# Changing an antibody against the NhaP2 antiporter

The target is a sequence from NhaP2, a potassium/proton antiporter of Pseudomonas. Its site combines a strand, an adjoining loop and nearby helices.

Target sequence: MFSQAPQRGLDLRFFGDFVLEGDAQLGAVSALYGLKLEGIDPDMPLSRFITQKVGGAPVVGDQVEWNNTIWTVAVMDGNKIGKVGVRFPEGSRPGPGLFL

Starting antibody Fv: VH: QVQLVQSGAEVKKPGSSVKVSCKASGGLSSVYYLSWVRQAPGQGLEWMGWINPHIGLPNYAQKFQGRVIITADESSNTAYMELNSLKSEDTAVYYCAKELDLTNDGVIVYRRYAFAIWGQGTMVTVSS VL: DIVLTQTPLSLPVSLGDQASISCRSSQSLLYSNGDTYLHWYLQKPGQSPKLLIYKVSNRASGVPDRFSGSGSGTDFTLKISRVEAEDLGVYFCSQGARSRTTTFGAGTKLELK

Here is the predicted structure of the unmutated complex.
């Protein structure tokens, strides 16, 4: 029996500046935020990427650092990452073009 | 490097609670996962749970769910573990521990349970 | 839960001996990323545990090269090529393969004959 993460219903902005669907493709995420995606399949879902790097059964609150950016598991859907928070370093947040 | 300094030994009666502190002398800003591990006299190590102090969200081992509360206060660089409804079986040394930062193909992975830095331990004795 | 079984529970040695400690996991610790999160600690009397080896075979900072780790899947070994007095104590293996929890072996006491 595994330890439990906090229940659903938390404000998802708690986990980052933006909240992304786990099924978002890395190519699209990288293009949206101007991130470098070198040697990684652009069609790979964000959920699979994070799970592979964590190397197991992710839980809410798991964090990785990639592209000088913090990626936090915000919502689990069963054993799959459902939503991911993204937190940019101060002063590196995406510019206005991301809102067009 | 972060150093973890814990509060002093405690003697408690059954049914009471204990709250052990763990101060990160280099600050909590670089500590993404802080675990609590206990060791009964002459026994092995037992993981109790972790907290990400930046999020303030803990995760508990099943055995301690409902009895343990792990918190962190970034302004004082201190984490706390509170264990309620104490029994004699809770007599142990309680440690806080920080993980080694591991890199996997250009990604820093913060939680793999490789405890590189340990507090000095806090003896909690539960006796009538 | 993943159970780690250490053998032997007590290992008497003379200084200068080679020592070998086994840790066996109830489930494979190999994950799809190719990593294995099996770690070793030494705890001397009255002290906190000290990380010796992480991810099967990587020595932690300041750990002498007489310590080596090996293994895969379910079977892992810690070797000490020449035991010194400061190596005496209890050795624990641990695992983070599931990443939700961690468990420890029961320990192996390395002690003088």
């Amino acid at each position: 029996m595994f330890s439990q993460a906090p229940q659903r219903g938390l404000d998802l902005r708690f986990f980052g500046d933006f909240v992304l669907e786990g099924d978002a493709q890395l190519g699209a995420v990288s293009a949206l935020y101007g991130l470098k995606l070198e040697g990684i399949d652009p069609d790979m879902p964000l959920s699979r990427f994070i799970t592979q790097k964590v190397g197991g059964a992710p839980v809410v609150g798991d964090q990785v650092e990639w592209n000088n950016t913090i990626w936090t598991v915000a919502v689990m859907d069963g054993n799959k990452i459902g939503k991911v928070g993204v937190r940019f370093p101060e002063g590196s947040r995406p510019g206005p073009g991301l809102f067009l | 490097q972060v150093q973890l300094v814990q509060s002093g030994a405690e003697v408690k009666k059954p049914g009471s609670s204990v709250k052990v502190s763990c101060k990160a002398s280099g600050g909590l800003s670089s500590v993404y996962y802080l675990s609590w591990v206990r060791q009964a006299p002459g026994q092995g190590l037992e993981w109790m749970g972790w907290i990400n102090p930046h999020i303030g969200l803990p995760n508990y081992a099943q055995k301690f769910q409902g009895r343990v509360i792990i918190t962190a206060d970034e302004s004082s660089n201190t984490a706390y573990m509170e264990l309620n409804s104490l029994k004699s079986e809770d007599t142990a040394v309680y440690y806080c521990a920080k993980e080694l930062d591991l890199t996997n193909d250009g990604v820093i992975v913060y939680r793999r349970y490789a405890f590189a830095i340990w507090g000095q331990g806090t003896m909690v004795t539960v006796s009538s | 839960d993943i159970v780690l079984t250490q053998t032997p529970l007590s290992l008497p040695v003379s200084l200068g001996d080679q020592a070998s400690i086994s840790c066996r996991s109830s489930q494979s610790l190999l994950y799809s990323n190719g990593d294995t999160y099996l770690h070793w600690y030494l705890q001397k009397p009255g002290q906190s545990p000290k990380l010796l080896i992480y991810k099967v075979s990587n020595r932690a900072s300041g750990v002498p090269d007489r310590f080596s780790g090996s293994g895969s899947g379910t079977d892992f070994t810690l070797k000490i090529s020449r035991v010194e007095a400061e190596d005496l104590g209890v050795y624990f293996c641990s695992q983070g393969a599931r990443s939700r929890t961690t468990t420890f072996g029961a320990g192996t006491k390395l002690e003088l004959k």

HC and LC mark the antibody's heavy and light chains, each numbered sequentially. All structures and binding effects here are computed estimates that experiments would have to confirm.

At the start, the third HC loop lies along target Gln63 to Glu65 and makes salt bridges with target Lys53 and Asp62. The second HC loop covers target Phe14 and Phe15, while the LC meets the loop around target Gly55. Each design is compared with the incumbent, the best so far.

## HC Trp50Val + LC Ser99Trp

What happens when one chain loses a tryptophan and the other gains one? The design scores below the incumbent. HC Trp50 lay against target Val59, while LC Ser99 had no stable contact. The variant cannot be placed reliably, so lost packing and added bulk are both possible causes.

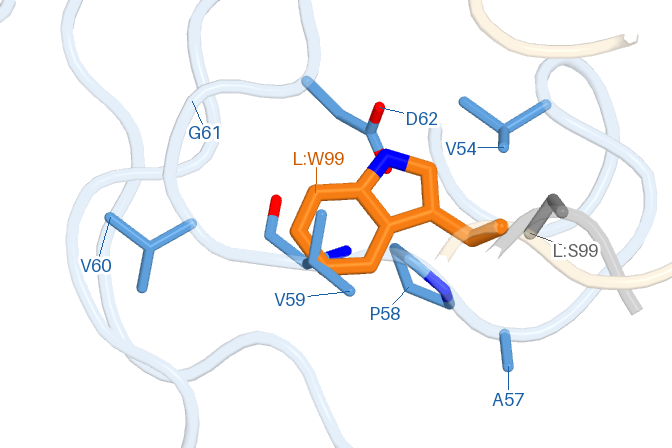
LC Ser99Trp near target Val59 and Asp62, with the old side chain gray, the new one orange and the target blue. In every panel, a dashed line is a polar contact in that particular model; the discussion ignores those that don't recur across predictions.

## HC Asn59Phe + Asn104Thr + Ile108Leu + Tyr110Leu

Does this less polar set suit the site? It is predicted to be harmful. Both asparagines only grazed the target, but HC Ile108 and Tyr110 hydrogen-bonded to target Glu65. Leucine lacks tyrosine's hydroxyl, which may matter, although no dependable pose emerges to show it.

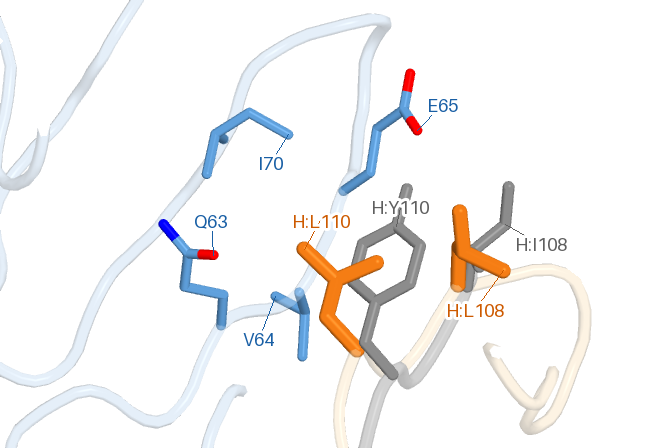
HC Tyr110Leu + Ile108Leu beside target Gln63, Val64 and Glu65.

## HC His54Gln

What does an amide do in place of this ring? The change is predicted to be neutral and is not kept. HC His54 had no lasting contact, and glutamine only brushes target Gln63, so little seems at stake in this pose.

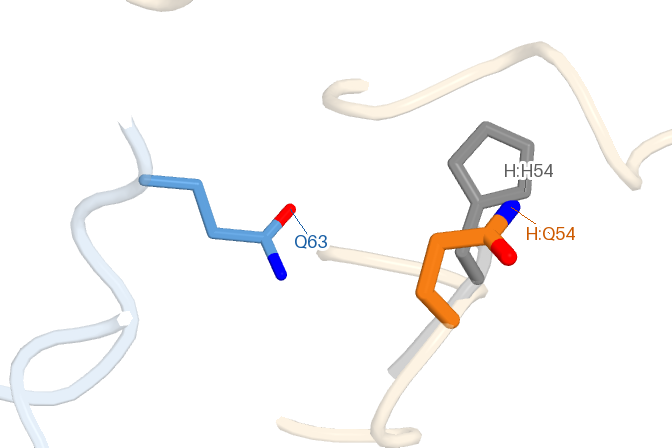
HC His54Gln near target Gln63.

## HC Pro58Ala + Arg112Asn

How does the antibody fare without this proline and arginine? It outperforms the incumbent in silico, and both changes carry forward. HC Asn112 gives up arginine's packing and hydrogen bond with target Val54, and HC Ala58 just reaches target Gln4. Elsewhere, HC Leu57 gains packing against target Val60, and HC Arg111 against target Asp62. The benefit may come from these neighbours settling in.

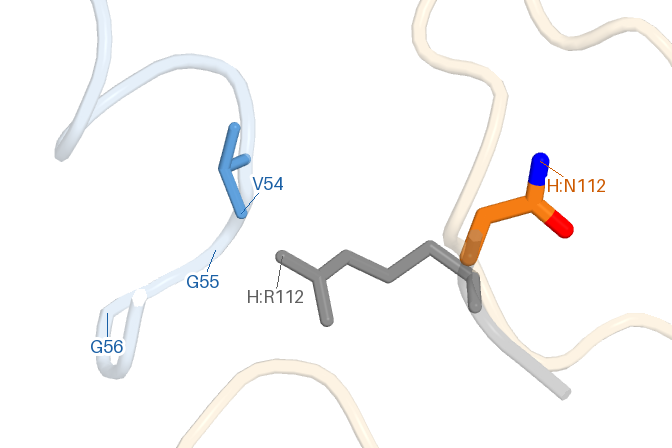
HC Arg112Asn near target Val54, Gly55 and Gly56.

## HC Ile55His + Asp105Leu + Gly106Tyr + Tyr110Val

What follows from reworking two HC loops at once? The set is predicted to be strongly deleterious and yields no reliable pose. HC Ile55 lay against target Phe14, HC Asp105 paired with target Lys53, and HC Tyr110 bonded to target Glu65. Leucine and valine cannot replace those polar contacts, and tyrosine adds bulk at HC 106, so several causes are plausible.

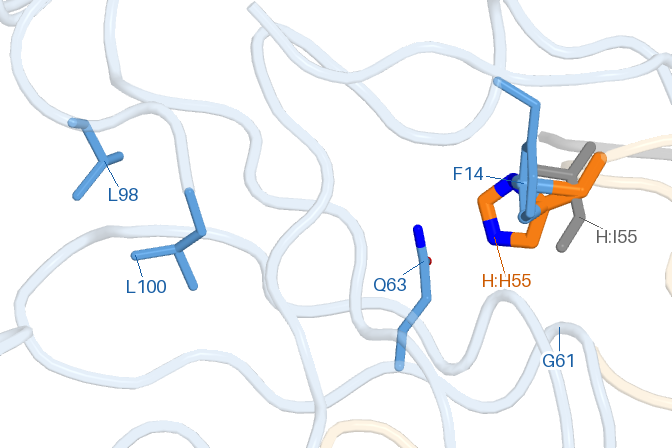
HC Ile55His near target Phe14, Gly61 and Gln63.

## LC Ala97Met

How does a longer side chain do here? It scores far below the incumbent. Alanine skimmed target Gly55 and Gly56, and methionine only skims target Val54 and Gly55. Meanwhile, HC Trp50 and Arg111 lose their packing against target Val59 and Asp62, respectively. The extra bulk probably disturbs its neighbours without earning a firm contact itself.

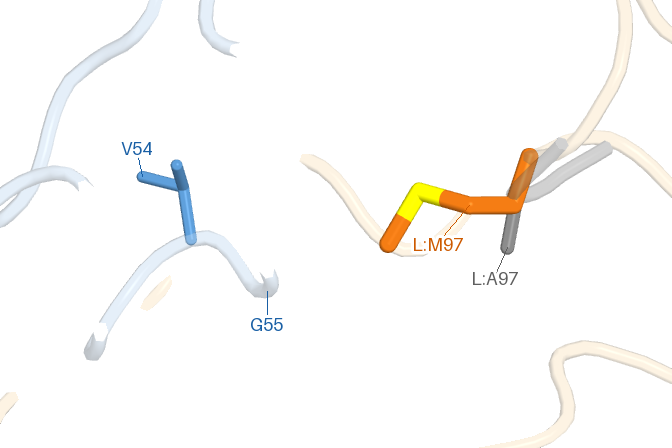
LC Ala97Met beside target Val54 and Gly55.

## HC Tyr32Phe + Leu57Gln

What if one position becomes less polar and another more so? The pair underperforms in silico. HC Phe32 keeps contact with target Gln63 and adds target Ile70. HC Gln57 trades packing against target Pro6 and Val60 for a hydrogen bond to the latter's backbone. That bond may not repay the cost of taking an amide out of water, though neither change is tested alone.

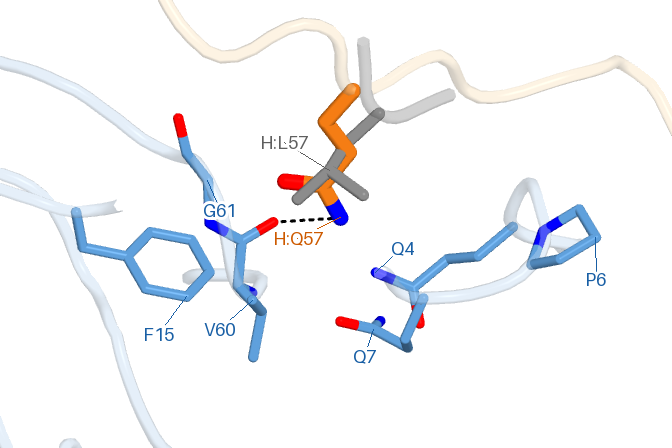
HC Leu57Gln near target Pro6, Phe15 and Val60.

## HC Gly56Arg + Val109Ile + Tyr110His + LC Arg98Pro

Where do these changes across three loops lead? The design scores above the incumbent and replaces it. The pose shifts, and HC Arg56 rests against target Phe14, where glycine had no stable contact. Packing at HC 109 moves from target Lys53 to Val64. HC His110 covers less of the strand than tyrosine but keeps the hydrogen bond to target Glu65, while LC Pro98 drops a faint contact.

The backbone of HC His54 now bonds to target Arg87, and HC Ile55 reaches target Thr72, although HC Tyr32 and Tyr33 lose contacts. The credit belongs to the set as a whole.

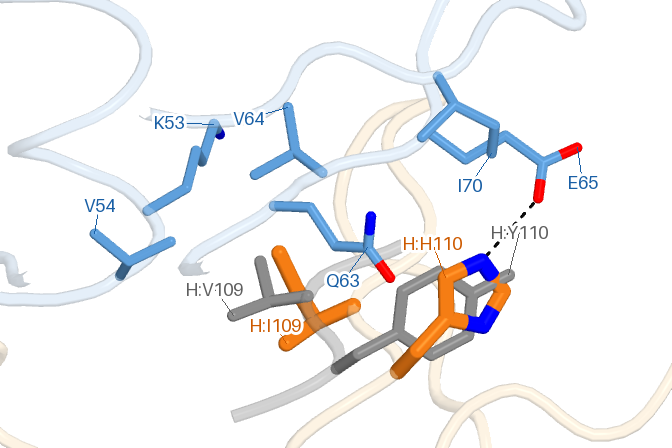
HC Tyr110His + Val109Ile near target Lys53, Val64 and Glu65.

## HC His54Asn + LC Arg100Asp

What comes of a charge reversal paired with a smaller polar residue? It is predicted to be very harmful, and no trustworthy pose results. LC Arg100 bonded to the backbone of target Ala57, lay against target Val59 and formed a salt bridge with target Asp62. Aspartate would probably repel that acid, though replacing HC His54 may also contribute.

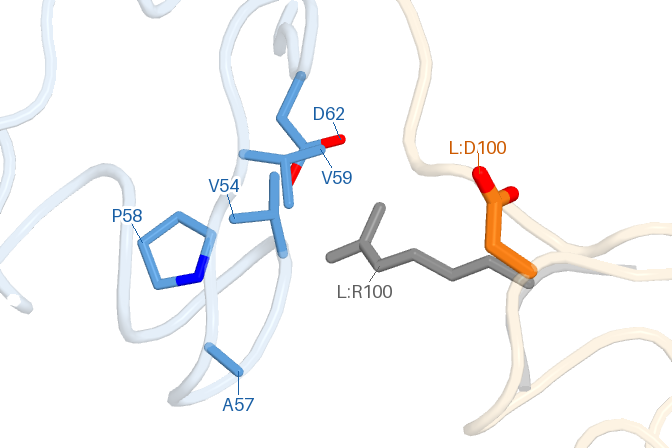
LC Arg100Asp near target Ala57, Val59 and Asp62.

## HC Asn52Tyr + Ile55Gln + Leu57Ser + Asn104Ile

How does redistributing polar and nonpolar groups turn out? The design underperforms badly in silico, with its placement unresolved. HC Asn52 bonded to target Gln63, and HC Ile55 nestled against target Phe15, Gly61 and Thr72. The other two positions touched only lightly, so disruption at the first two is a reasonable guess.

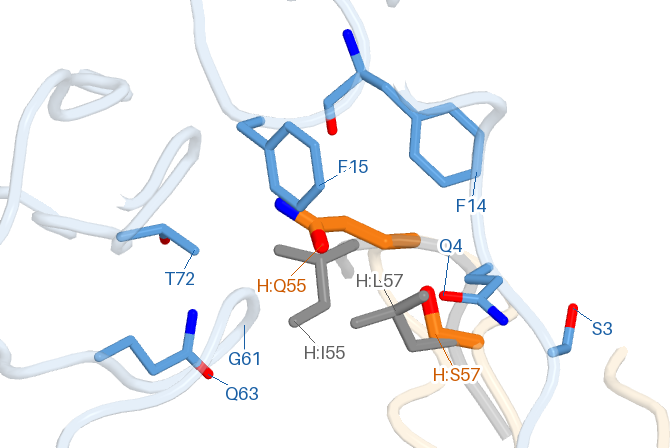
HC Ile55Gln + Leu57Ser near target Phe14, Phe15 and Gly61.

## HC Tyr33Arg + LC Asn33Ile

What is the effect of changing each chain's first loop? The pair is predicted to be strongly deleterious. HC Arg33 loses tyrosine's bond to the backbone of target Gly61 and merely grazes target Asp62. LC Ile33 loses asparagine's contact with target Gly55. In the shifted pose, the third HC loop gains contacts with target Lys53 and Gln63 but loses others with target Phe49, Val64 and Glu65, apparently a poor trade.

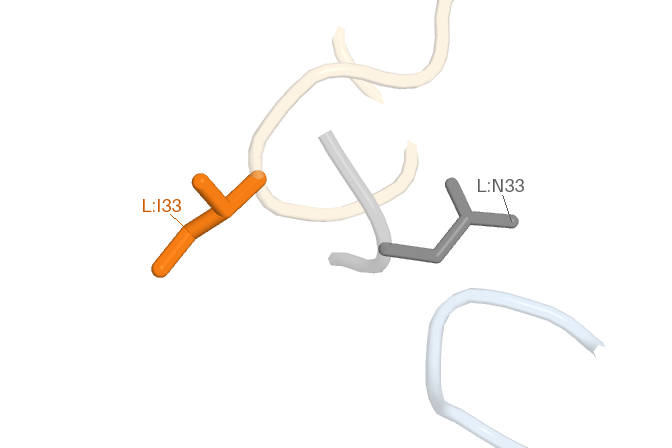
LC Asn33Ile, with no target residue near enough to draw.

## HC Ile109Val

Does returning to the original valine matter? The change is predicted to be harmful. Isoleucine sat against target Val64, whereas valine, one carbon shorter, hardly reaches it. Contacts from other antibody residues to target Arg87, Thr72 and Ala57 also disappear. This isolated reversal suggests that isoleucine helps support the wider pose.

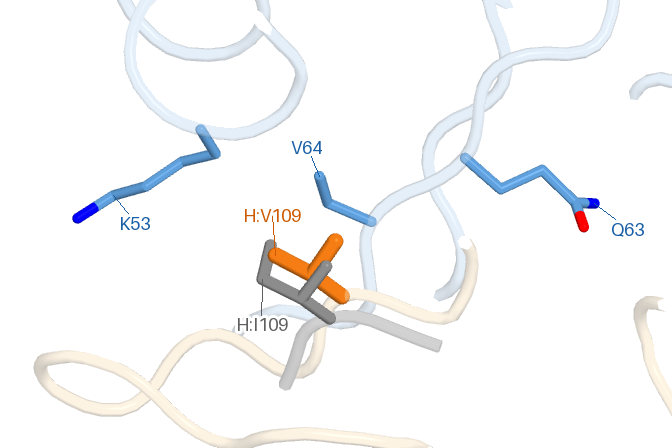
HC Ile109Val beside target Lys53, Gln63 and Val64.

## HC Ile55Ala + Gly106Met + LC Tyr31Phe + Arg100His

How do these changes in four loops fare together? They score far below the incumbent, and the complex cannot be modelled with confidence. Alanine offers less surface to target Phe15, and histidine is a poor substitute for arginine's charge beside target Asp62. The changes at HC Gly106, near target Trp66, and LC Tyr31, against target Gly55, may add to the cost.

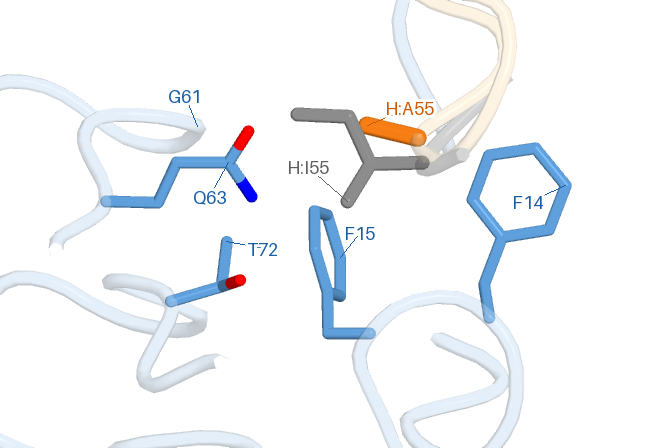
HC Ile55Ala near target Phe15, Gly61 and Thr72.

## HC His54Asn + Val107Ala

What happens when both side chains shrink? The result is predicted to be very harmful. HC Val107 fitted among target Phe49, Lys53, Val64 and Trp66, but alanine retains only the tryptophan. HC Asn54 loses the backbone bond to target Arg87. HC Asp105 regains its salt bridge with target Lys53, which seems too little to offset these losses.

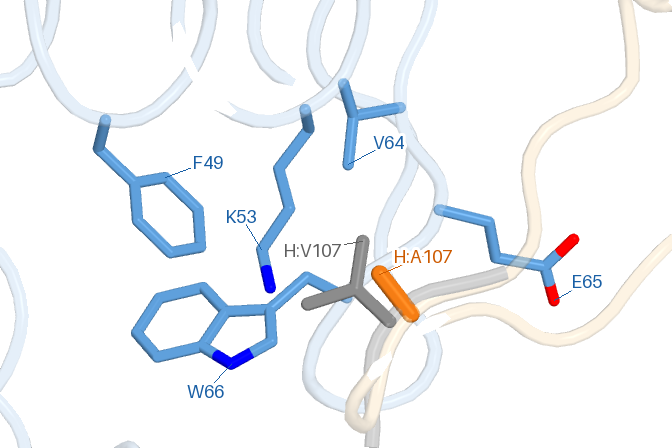
HC Val107Ala among target Phe49, Lys53, Val64 and Trp66.

## LC Arg100His

What does this histidine do on its own? It underperforms by a wide margin in silico. It keeps the bond to target Ala57 and picks up target Phe2, but loses the packing against target Val59 and the salt bridge with target Asp62. Histidine is shorter and mostly uncharged, so arginine's reach and charge probably matter here.

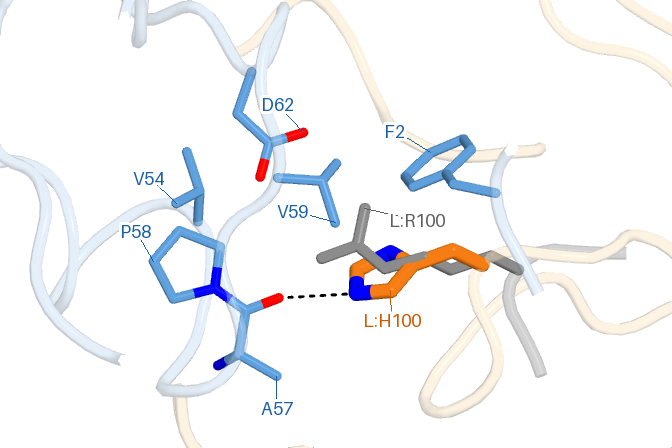
LC Arg100His near target Phe2, Ala57, Val59 and Asp62.

## HC Leu57Phe + Ala58Ser + Ile108Met + LC Arg100Lys

How does a set of chemically similar replacements do? It scores far below the incumbent, without a dependable pose. HC Ala58 and Ile108 made backbone bonds with target Ser3 and Glu65, respectively. Lysine keeps the charge at LC 100 but lacks arginine's broad hydrogen-bonding tip, which is one possible cause among the four changes.

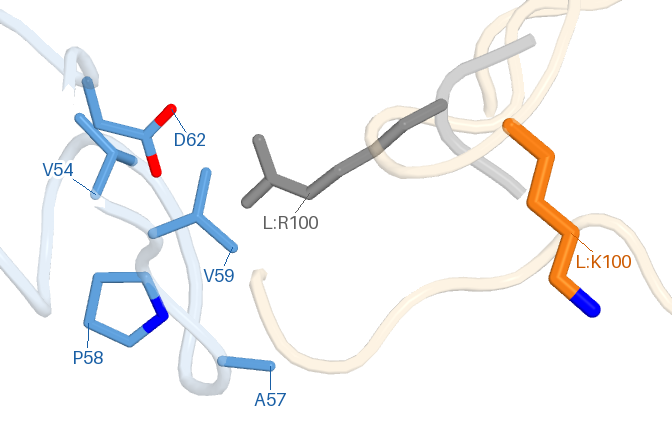
LC Arg100Lys near target Ala57, Val59 and Asp62.

## HC Tyr33Lys

What does a flexible, positive side chain do in place of this ring? The change is predicted to be beneficial and is kept. Lysine loses tyrosine's bond to target Gly61 and only brushes that residue, so its own contacts do not explain the gain. The pose shifts: HC Tyr32 engages target Gln63 and Glu65, and HC Asn104 bonds to the backbone of target Lys53, while HC Ile55 and Val107 lose some packing. The benefit is probably indirect.

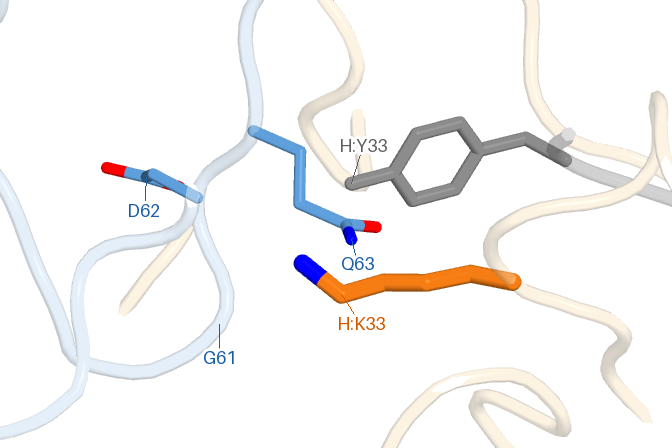
HC Tyr33Lys near target Gly61, Asp62 and Gln63.

## The resulting antibody and what the target wants

The best design scores far above the start, with a moderately confident predicted interface. It carries HC Tyr33Lys + Gly56Arg + Pro58Ala + Val109Ile + Tyr110His + Arg112Asn + LC Arg98Pro.

Final sequence: VH: QVQLVQSGAEVKKPGSSVKVSCKASGGLSSVYKLSWVRQAPGQGLEWMGWINPHIRLANYAQKFQGRVIITADESSNTAYMELNSLKSEDTAVYYCAKELDLTNDGVIIHRNYAFAIWGQGTMVTVSS VL: DIVLTQTPLSLPVSLGDQASISCRSSQSLLYSNGDTYLHWYLQKPGQSPKLLIYKVSNRASGVPDRFSGSGSGTDFTLKISRVEAEDLGVYFCSQGAPSRTTTFGAGTKLELK

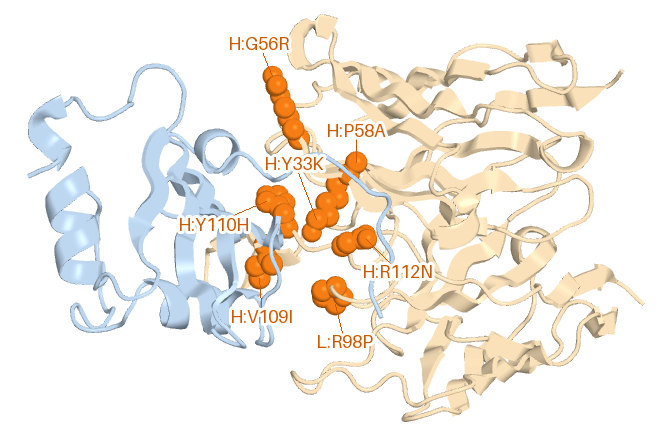
The whole final complex, with the target pale blue, the antibody pale orange and the changed side chains as orange spheres.

The predictions favor a third HC loop that pairs with the target strand, through backbone bonds from HC Ile108 to target Glu65 and HC His110 to target Gln63. They favor branched hydrophobic residues at HC 107 and 109, with isoleucine over valine at 109. At HC 110, polar rings appear suitable, whereas leucine and valine occur only in lower-scoring combinations. HC Asp105 and Arg111 complement the charges of target Lys53 and Asp62.

Around this core, HC Ile55, Arg56 and Leu57 cover target Phe15, Phe14 and Leu10, while LC Tyr31 and Asn33 hydrogen-bond to the backbone of the target loop. Arginine is favored at LC 100, since every design replacing it scores far lower, although it is not among the final pose's main contacts.

The predictions argue against methionine's bulk at LC 97. They also caution against small or polar residues at HC 55 and against trimming HC Val107, though that evidence comes only from combined changes.